The target is a 5-nitroimidazole antibiotic resistance protein from Dialister: MEMEHRPMRRKDRLVTEEGEIRRILDACGIVHLGLYDEGRIYVVPVNYSYTYEGGKLSLFFHGATAGLKRELIEKDGRAGFEMDTGEKVIPHDTNPALYTNAYMSIIGSGRISIIQGKEEKKEILTSFMKQISGKDWTITDGMLKGCEVYRLEADEFQAKRNCPGKRQ

The starting design is a 71-residue minibinder: MEDLSDEEVLEIAKKLIYQHPDLKTYFSEEEIQNMPDDEVLFFFFAFVVPFGAFEGKYGVEDLRKYLSENF

Computed backbone of the complex, before any changes:
Amino acid sequence: MEMEHRPMRRKDRLVTEEGEIRRILDACGIVHLGLYDEGRIYVVPVNYSYTYEGGKLSLFFHGATAGLKRELIEKDGRAGFEMDTGEKVIPHDTNPALYTNAYMSIIGSGRISIIQGKEEKKEILTSFMKQISGKDWTITDGMLKGCEVYRLEADEFQAKRNCPGKRQ
Amino acid sequence: MEDLSDEEVLEIAKKLIYQHPDLKTYFSEEEIQNMPDDEVLFFFFAFVVPFGAFEGKYGVEDLRKYLSENF
Repeated sequence: MEMEHRPMRRKDRLVTEEGEIRRILDACGIVHLGLYDEGRIYVVPVNYSYTYEGGKLSLFFHGATAGLKRELIEKDGRAGFEMDTGEKVIPHDTNPALYTNAYMSIIGSGRISIIQGKEEKKEILTSFMKQISGKDWTITDGMLKGCEVYRLEADEFQAKRNCPGKRQ
Repeated sequence: MEDLSDEEVLEIAKKLIYQHPDLKTYFSEEEIQNMPDDEVLFFFFAFVVPFGAFEGKYGVEDLRKYLSENF
């Protein structure tokens, strides 16, 4: 028997509207990557930028030309990913079973590749710096030295939000 | 850090860049010492600073503030 897909238990928390997905992507800032190495899973936090158009999500991140993250990506581009923010305990005055958490999250999986072209690296880093700093940068050749740029193309993802309103 | 000149603040940043495990195998100490200020700021804020700790526009004053709060 093939493994059955489990149904969503909290469909009221599912986020499918494109503008709301972008708000979550803008708010998180860090993505946790699950990288595969011959039967092991490593989790690595990275700062990211993104594109999200026509339902297609790509994440971009950078690292040095050496190190475990680079090596794992070169061996096997498969990755899971998770990002979240806005976590906050929402108390209830009298009933502990009604404590809950506000949060926003995106989880998914996809494939990571290394960006090879200098001009494409400059474009991605310019966009990345705009997203994290709010400022336009000129990316120099010196900035490209020692800096690898990676693209994660999501094969699938799911966005969720728990935003409890006023409680009676 | 408030008593340090801009040049002294940038020198601290260069040391932290050189100590970074992902960058230290790529840049020699001489290359980092001769690094232009805008590249020092770029590598510090893109590699050394964890996301979420940044509140500025990547200038020397933002570097000074970060160093004062974290070192």

The site on the target spans helices (M129, I132, G142, M143, K145, G146), strands (P45, V46, H62 to A64, C147) and loops (N47, T65, A66, K135, W137, T140). Every structure and binding outcome here is computed, and none is measured. Each step makes substitutions in the parent sequence, the best design so far. The starting design cannot be placed on the target with confidence.

## Step 1: F43→L

The predicted outcome of F43→L for engagement of the target is a loss. An aromatic ring in binder helix 4 gives way to a smaller aliphatic side chain, but neither version has a reliable pose to explain the result.

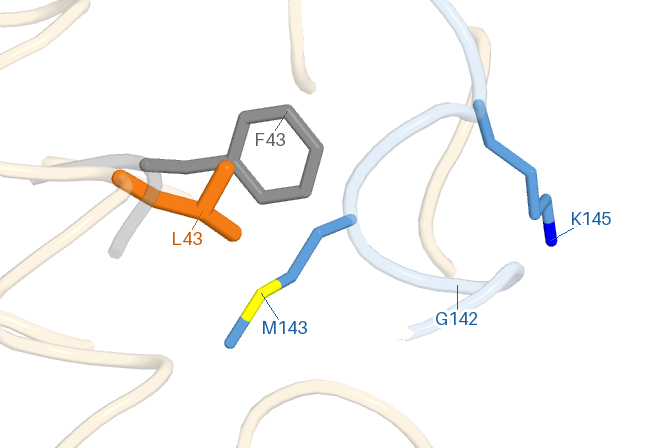
F43→L near target G142, M143 and K145, with the old side chain gray, the new one orange and target residues blue. The close-ups each come from a single predicted structure, whose polar contacts are dashed; a bond that most other predictions lack is treated as absent in the text.

## Step 2: E39→Y and F42→W

What E39→Y and F42→W do to predicted binding is weaken it. Helix 4 loses a charge and gains aromatic bulk. With the binder's placement still uncertain, no contact can be blamed.

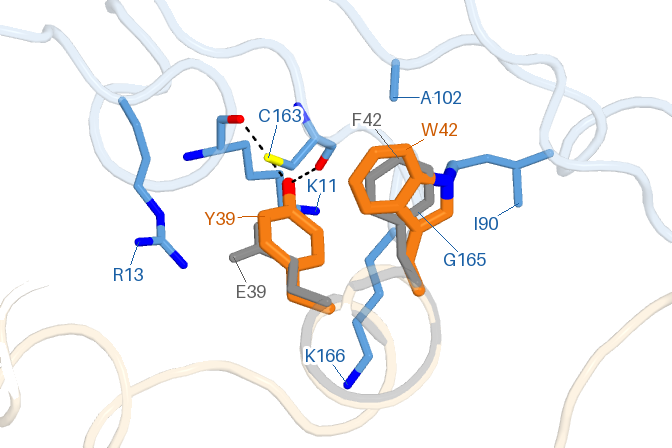
E39→Y and F42→W near target K11, R13 and C163, with the old binder laid onto the new pose.

## Step 3: L23→V and F42→L

L23→V with F42→L is flagged by the prediction as probably looser than the parent sequence. Both substitutions shrink hydrophobic side chains, in helices 2 and 4 respectively. There are again no dependable contacts, and the starting design stays.

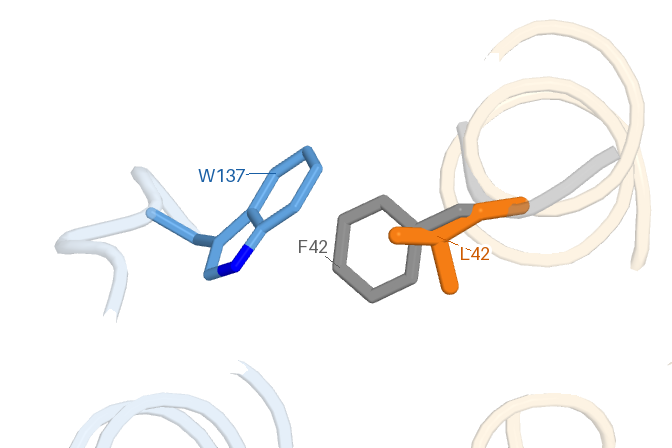
F42→L near target W137, with the old binder laid onto the new pose.

## Step 4: D22→F, E31→Y and Y58→F

The computed verdict on D22→F, E31→Y and Y58→F is reduced binding. Acidic residues in helices 2 and 3 become aromatic, and a loop tyrosine loses its hydroxyl. The pose is too uncertain to say which matters.

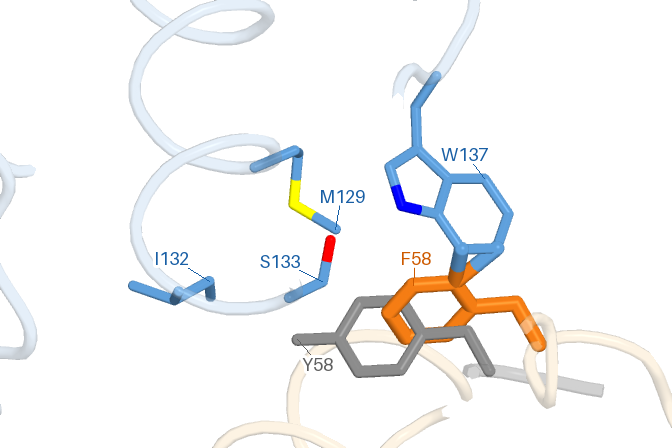
Y58→F beside target M129, I132, S133 and W137.

## Step 5: F27→W and A46→N

If the binder takes F27→W and A46→N, it is predicted to bind far more strongly. A confident pose emerges, with loop residue W27 resting on target K145. N46, in helix 4, hydrogen-bonds to target H62 and also touches target M129. Its amide offers the histidine a polar partner that alanine cannot, which may help fix the helix in place. Both substitutions are carried forward.

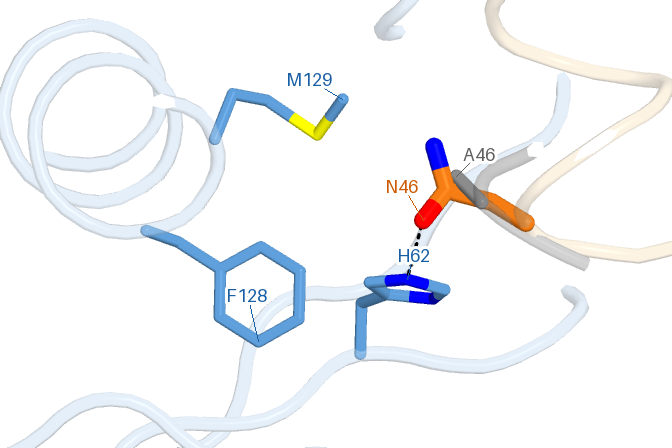
A46→N with target H62, F128 and M129.

## Step 6: F51→P

The modelled outcome of F51→P is an improvement. In this loop, phenylalanine touches target I30, P45, V46 and N47, whereas proline keeps only P45 and V46. However, the binder backbone gains hydrogen bonds, from G52 to target N47 and from K57 to target K135. Proline restricts the backbone and may shape the loop for these bonds. P51 joins the parent sequence.

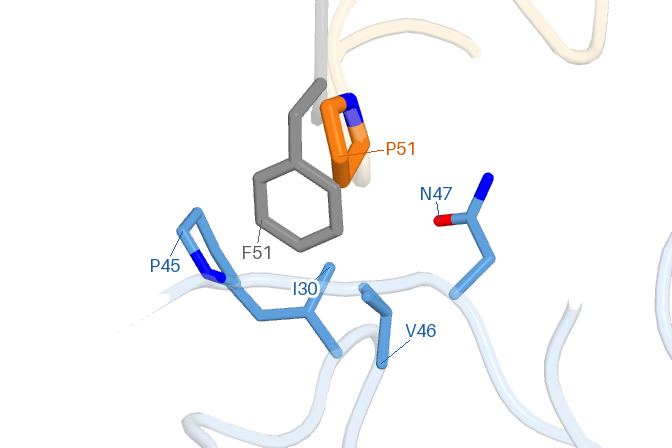
F51→P with target I30, P45, V46 and N47.

## Step 7: F42→D and K57→I

What F42→D and K57→I do to predicted binding is weaken it greatly, and the pose becomes unreliable. In the parent sequence, F42 lies against target M129, M143 and C147, a nonpolar patch likely to suit a carboxylate poorly. Isoleucine might also disturb the loop's backbone bond to target K135.

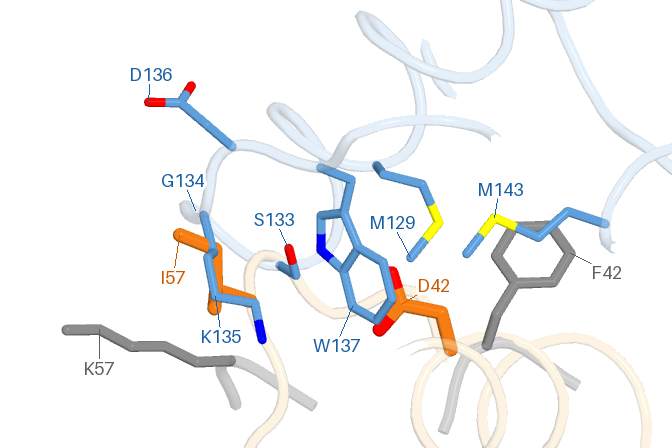
F42→D and K57→I, laid onto the earlier pose, near target M129, K135 and M143.

## Step 8: F42→M, P51→H and G59→E

F42→M, P51→H and G59→E are flagged as probably far looser in the prediction, with no trustworthy pose. The set removes the ring on the target's methionines, the proline on target P45 and V46, and a loop glycine that grazes target K135. Any of these could contribute.

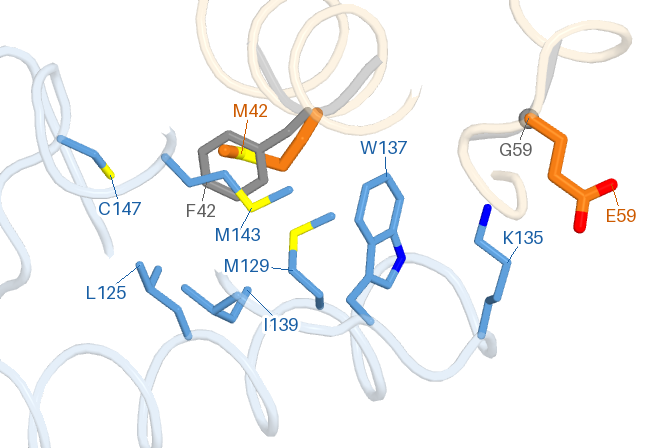
F42→M and G59→E, laid onto the earlier pose, near target M129, K135 and M143.

## Step 9: F43→W

The computed verdict on F43→W is sharply reduced binding. F43 lies over target G142, M143 and G146, while the variant cannot be placed confidently. Glycines let a ring come close to the target helix, and the larger indole probably does not fit that space.

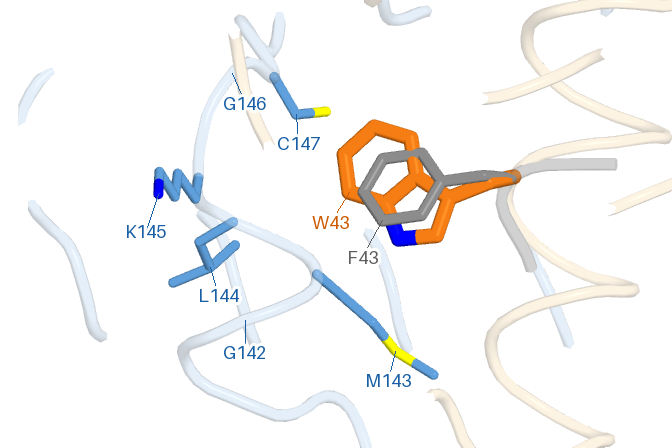
F43→W against target residues G142 to C147.

## Step 10: W27→F

If the binder takes W27→F, it is expected to bind about as strongly. Either ring leans on target K145. This reversal suggests that A46→N supplies the gain in step 5. The parent sequence retains W27.

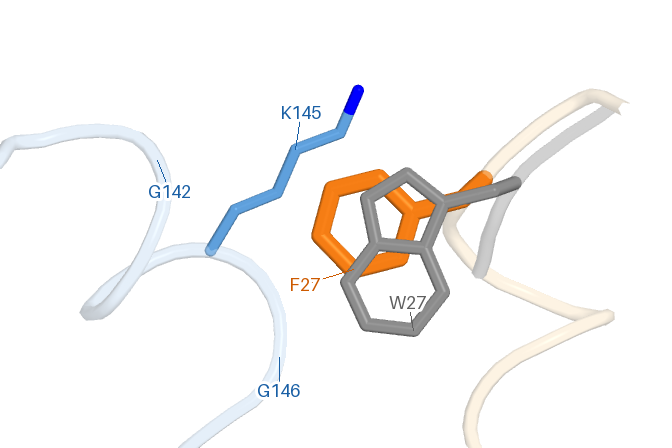
W27→F with target G142, K145 and G146.

## Step 11: F47→Y, P51→D and Y58→F

The predicted outcome of F47→Y, P51→D and Y58→F is a loss. F47, in helix 4, covers target H62, G63, A64 and C147, but tyrosine reaches only A64. D51 leaves target P45 and hydrogen-bonds to the backbone of target N47, while F58 keeps the contacts of Y58. Binder W27 adds target G142, and K57 loses its bond to target K135. Thinner packing at binder position 47 is one plausible cause.

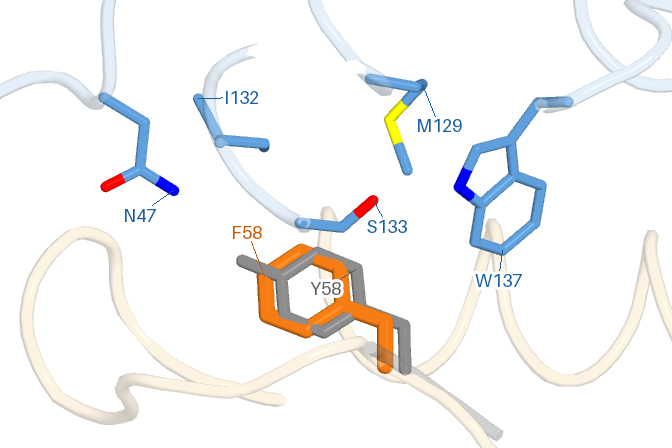
Y58→F among target M129, I132, S133 and W137.

## Step 12: W27→L, N46→T and K57→Y

What W27→L, N46→T and K57→Y do to modelled binding is weaken it severely. L27 makes no lasting contact, T46 touches target H62 without a hydrogen bond, and Y57 lacks the backbone bond to target K135. Binder Y26 also trades bonds with target T65 and K145 for one with G146, while D22 meets target A66. Threonine may be too short to bond with the histidine, though its effect is not isolated.

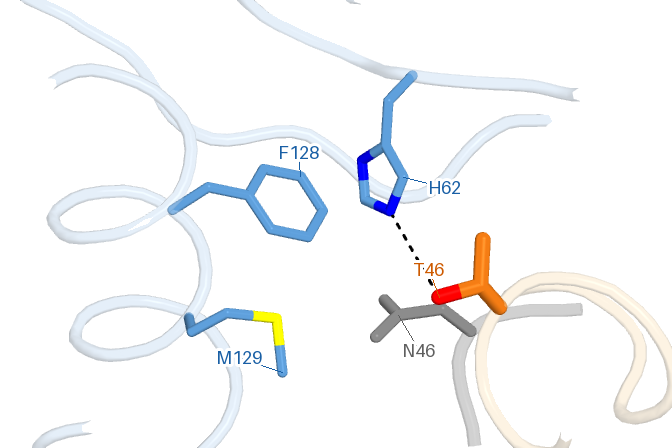
N46→T with target H62, F128 and M129.

## Step 13: T25→K, Y26→V and W27→F

T25→K, Y26→V and W27→F are flagged by the prediction as probably tighter than the parent sequence. In helix 2, K25 reaches target A66, where threonine has no steady partner, and binder D22 settles there too. V26 gives up tyrosine's hydrogen bonds to target T65, A66 and K145 and simply rests on K145. F27 touches both target K145 and G146.

Better packing may outweigh the lost bonds. Since W27→F alone is neutral, the gain probably involves one or both neighbouring substitutions. All three are carried forward.

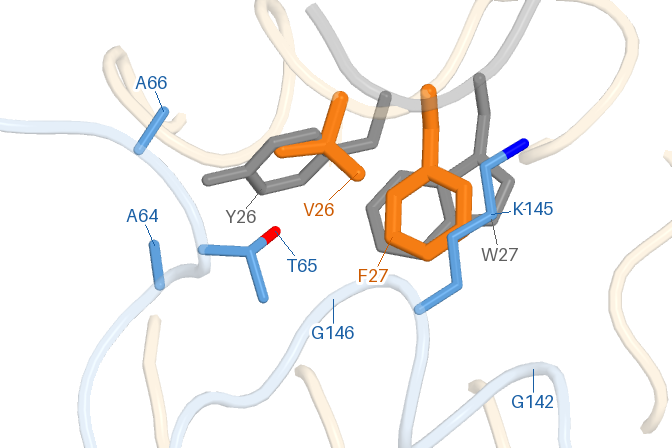
Y26→V and W27→F with target T65, A66, K145 and G146.

## Step 14: D22→W, E39→T and G56→T

The computed verdict on D22→W, E39→T and G56→T is greatly reduced binding, with no dependable pose. In the parent sequence, D22 sits on target A64 and A66, E39 hydrogen-bonds to target T140, and loop residue G56 brushes target I132 and S133. Crowding, a lost bond or a strained loop could each be responsible.

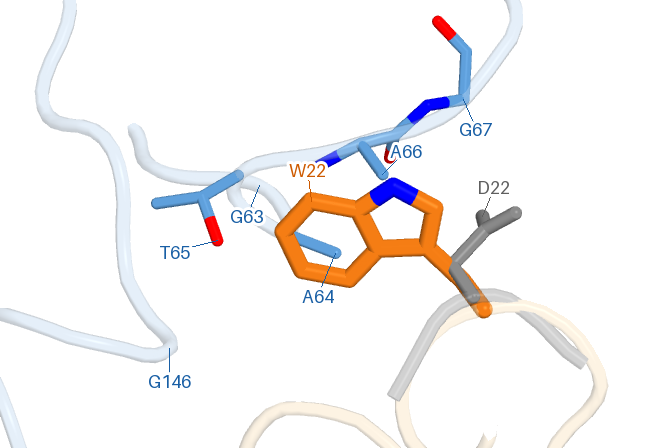
D22→W, laid onto the earlier pose, near target A64, T65 and A66.

## Step 15: F27→W and F47→L

If the binder takes F27→W and F47→L, it is predicted to bind less strongly. W27 keeps the same partners, but L47 loses target H62, A64 and C147, retaining only G63. Binder L23 replaces D22 on target A64. As the two rings at position 27 are comparable in step 10, losing F47 is the likelier cause.

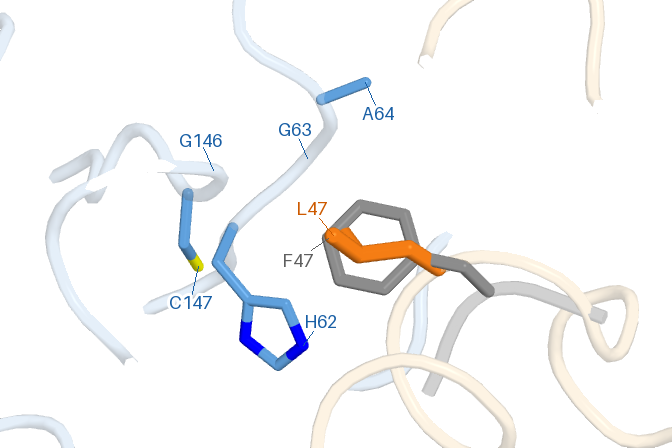
F47→L with target H62, G63, A64 and C147.

## Step 16: F27→Y, F42→I and P51→Q

The modelled outcome of F27→Y, F42→I and P51→Q is a large loss, and the placement becomes uncertain. Branched isoleucine may fail to fill the space of F42 among target M129, W137, M143 and C147, and glutamine may loosen the loop at target P45 and V46. Neither effect can be separated from the new hydroxyl at position 27.

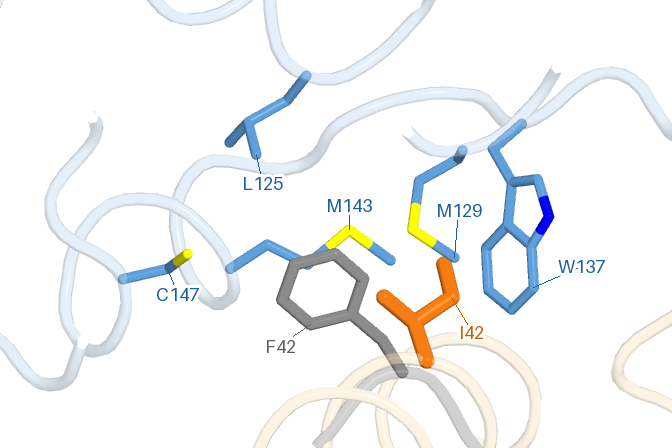
F42→I, laid onto the earlier pose, among target M129, W137, M143 and C147.

## Step 17: D22→L and F42→Y

What D22→L and F42→Y do to predicted binding is weaken it. L22 keeps target A64 but loses A66. Y42 gains a hydrogen bond to target H62 and leaves C147, while binder F47 loses touch with that histidine. The added bond may come at the cost of neighbouring packing.

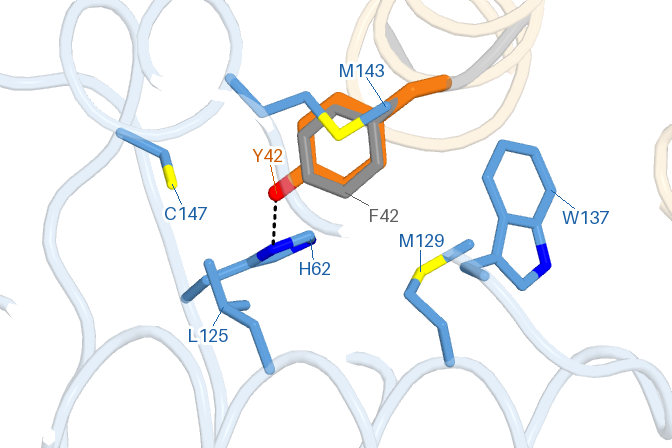
F42→Y with target H62, M129, W137, M143 and C147.

## Step 18: D22→N, F27→Y and E31→Y

D22→N, F27→Y and E31→Y are flagged by the prediction as probably looser than the parent sequence. N22 preserves the aspartate's contacts, and Y27 adds hydrogen bonds to the backbone of target G142 and G146. Y31, however, only skims target G142, whereas E31 forms a salt bridge with target K145. Losing that charge pair plausibly outweighs the new bonds.

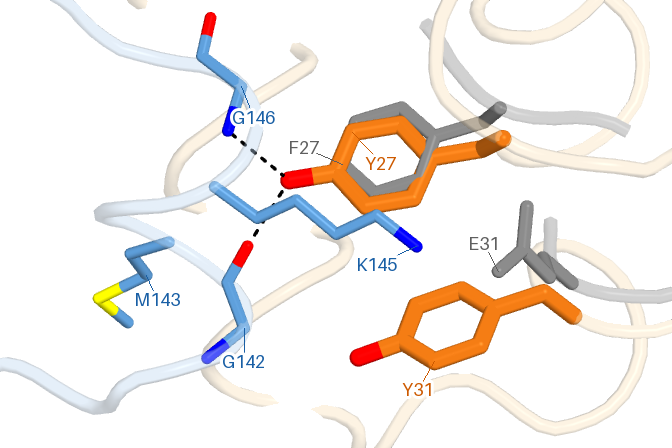
F27→Y and E31→Y with target G142, K145 and G146.

## What the target wants

The best design comes from step 13 and is predicted to bind far better than the start. It carries T25→K, Y26→V, A46→N and F51→P, with position 27 back at phenylalanine: MEDLSDEEVLEIAKKLIYQHPDLKKVFSEEEIQNMPDDEVLFFFFNFVVPPGAFEGKYGVEDLRKYLSENF

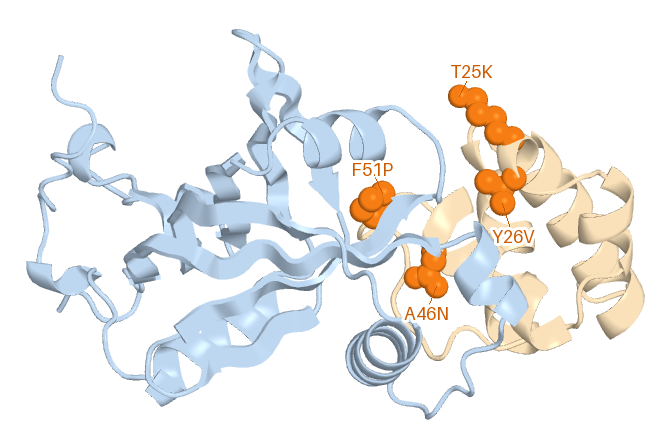
The whole final complex, with the target pale blue, the binder pale orange and side chains that differ from the start as orange spheres.

The predictions favor an interface built on binder helix 4. F42 fills the target's methionine-rich patch, F43 lies over target G142 and G146, F47 covers the target strand from H62 to A64, and N46 offers target H62 a hydrogen bond. In the following loop they favor proline at 51, while Y58 rests among target M129, I132, S133 and W137.

At the edges, the favored design has the compact D22 and the longer K25 at target A66, a valine and an aromatic ring at binder positions 26 and 27, and glutamates at 31 and 39 to meet target K145 and T140.

The predictions disfavor replacing the helix 4 phenylalanines. The evidence is direct for F43, where leucine and tryptophan each lose on their own, and rests on combined substitutions for F42 and F47. They also argue against adding hydrogen bonds at the expense of existing packing or the salt bridge.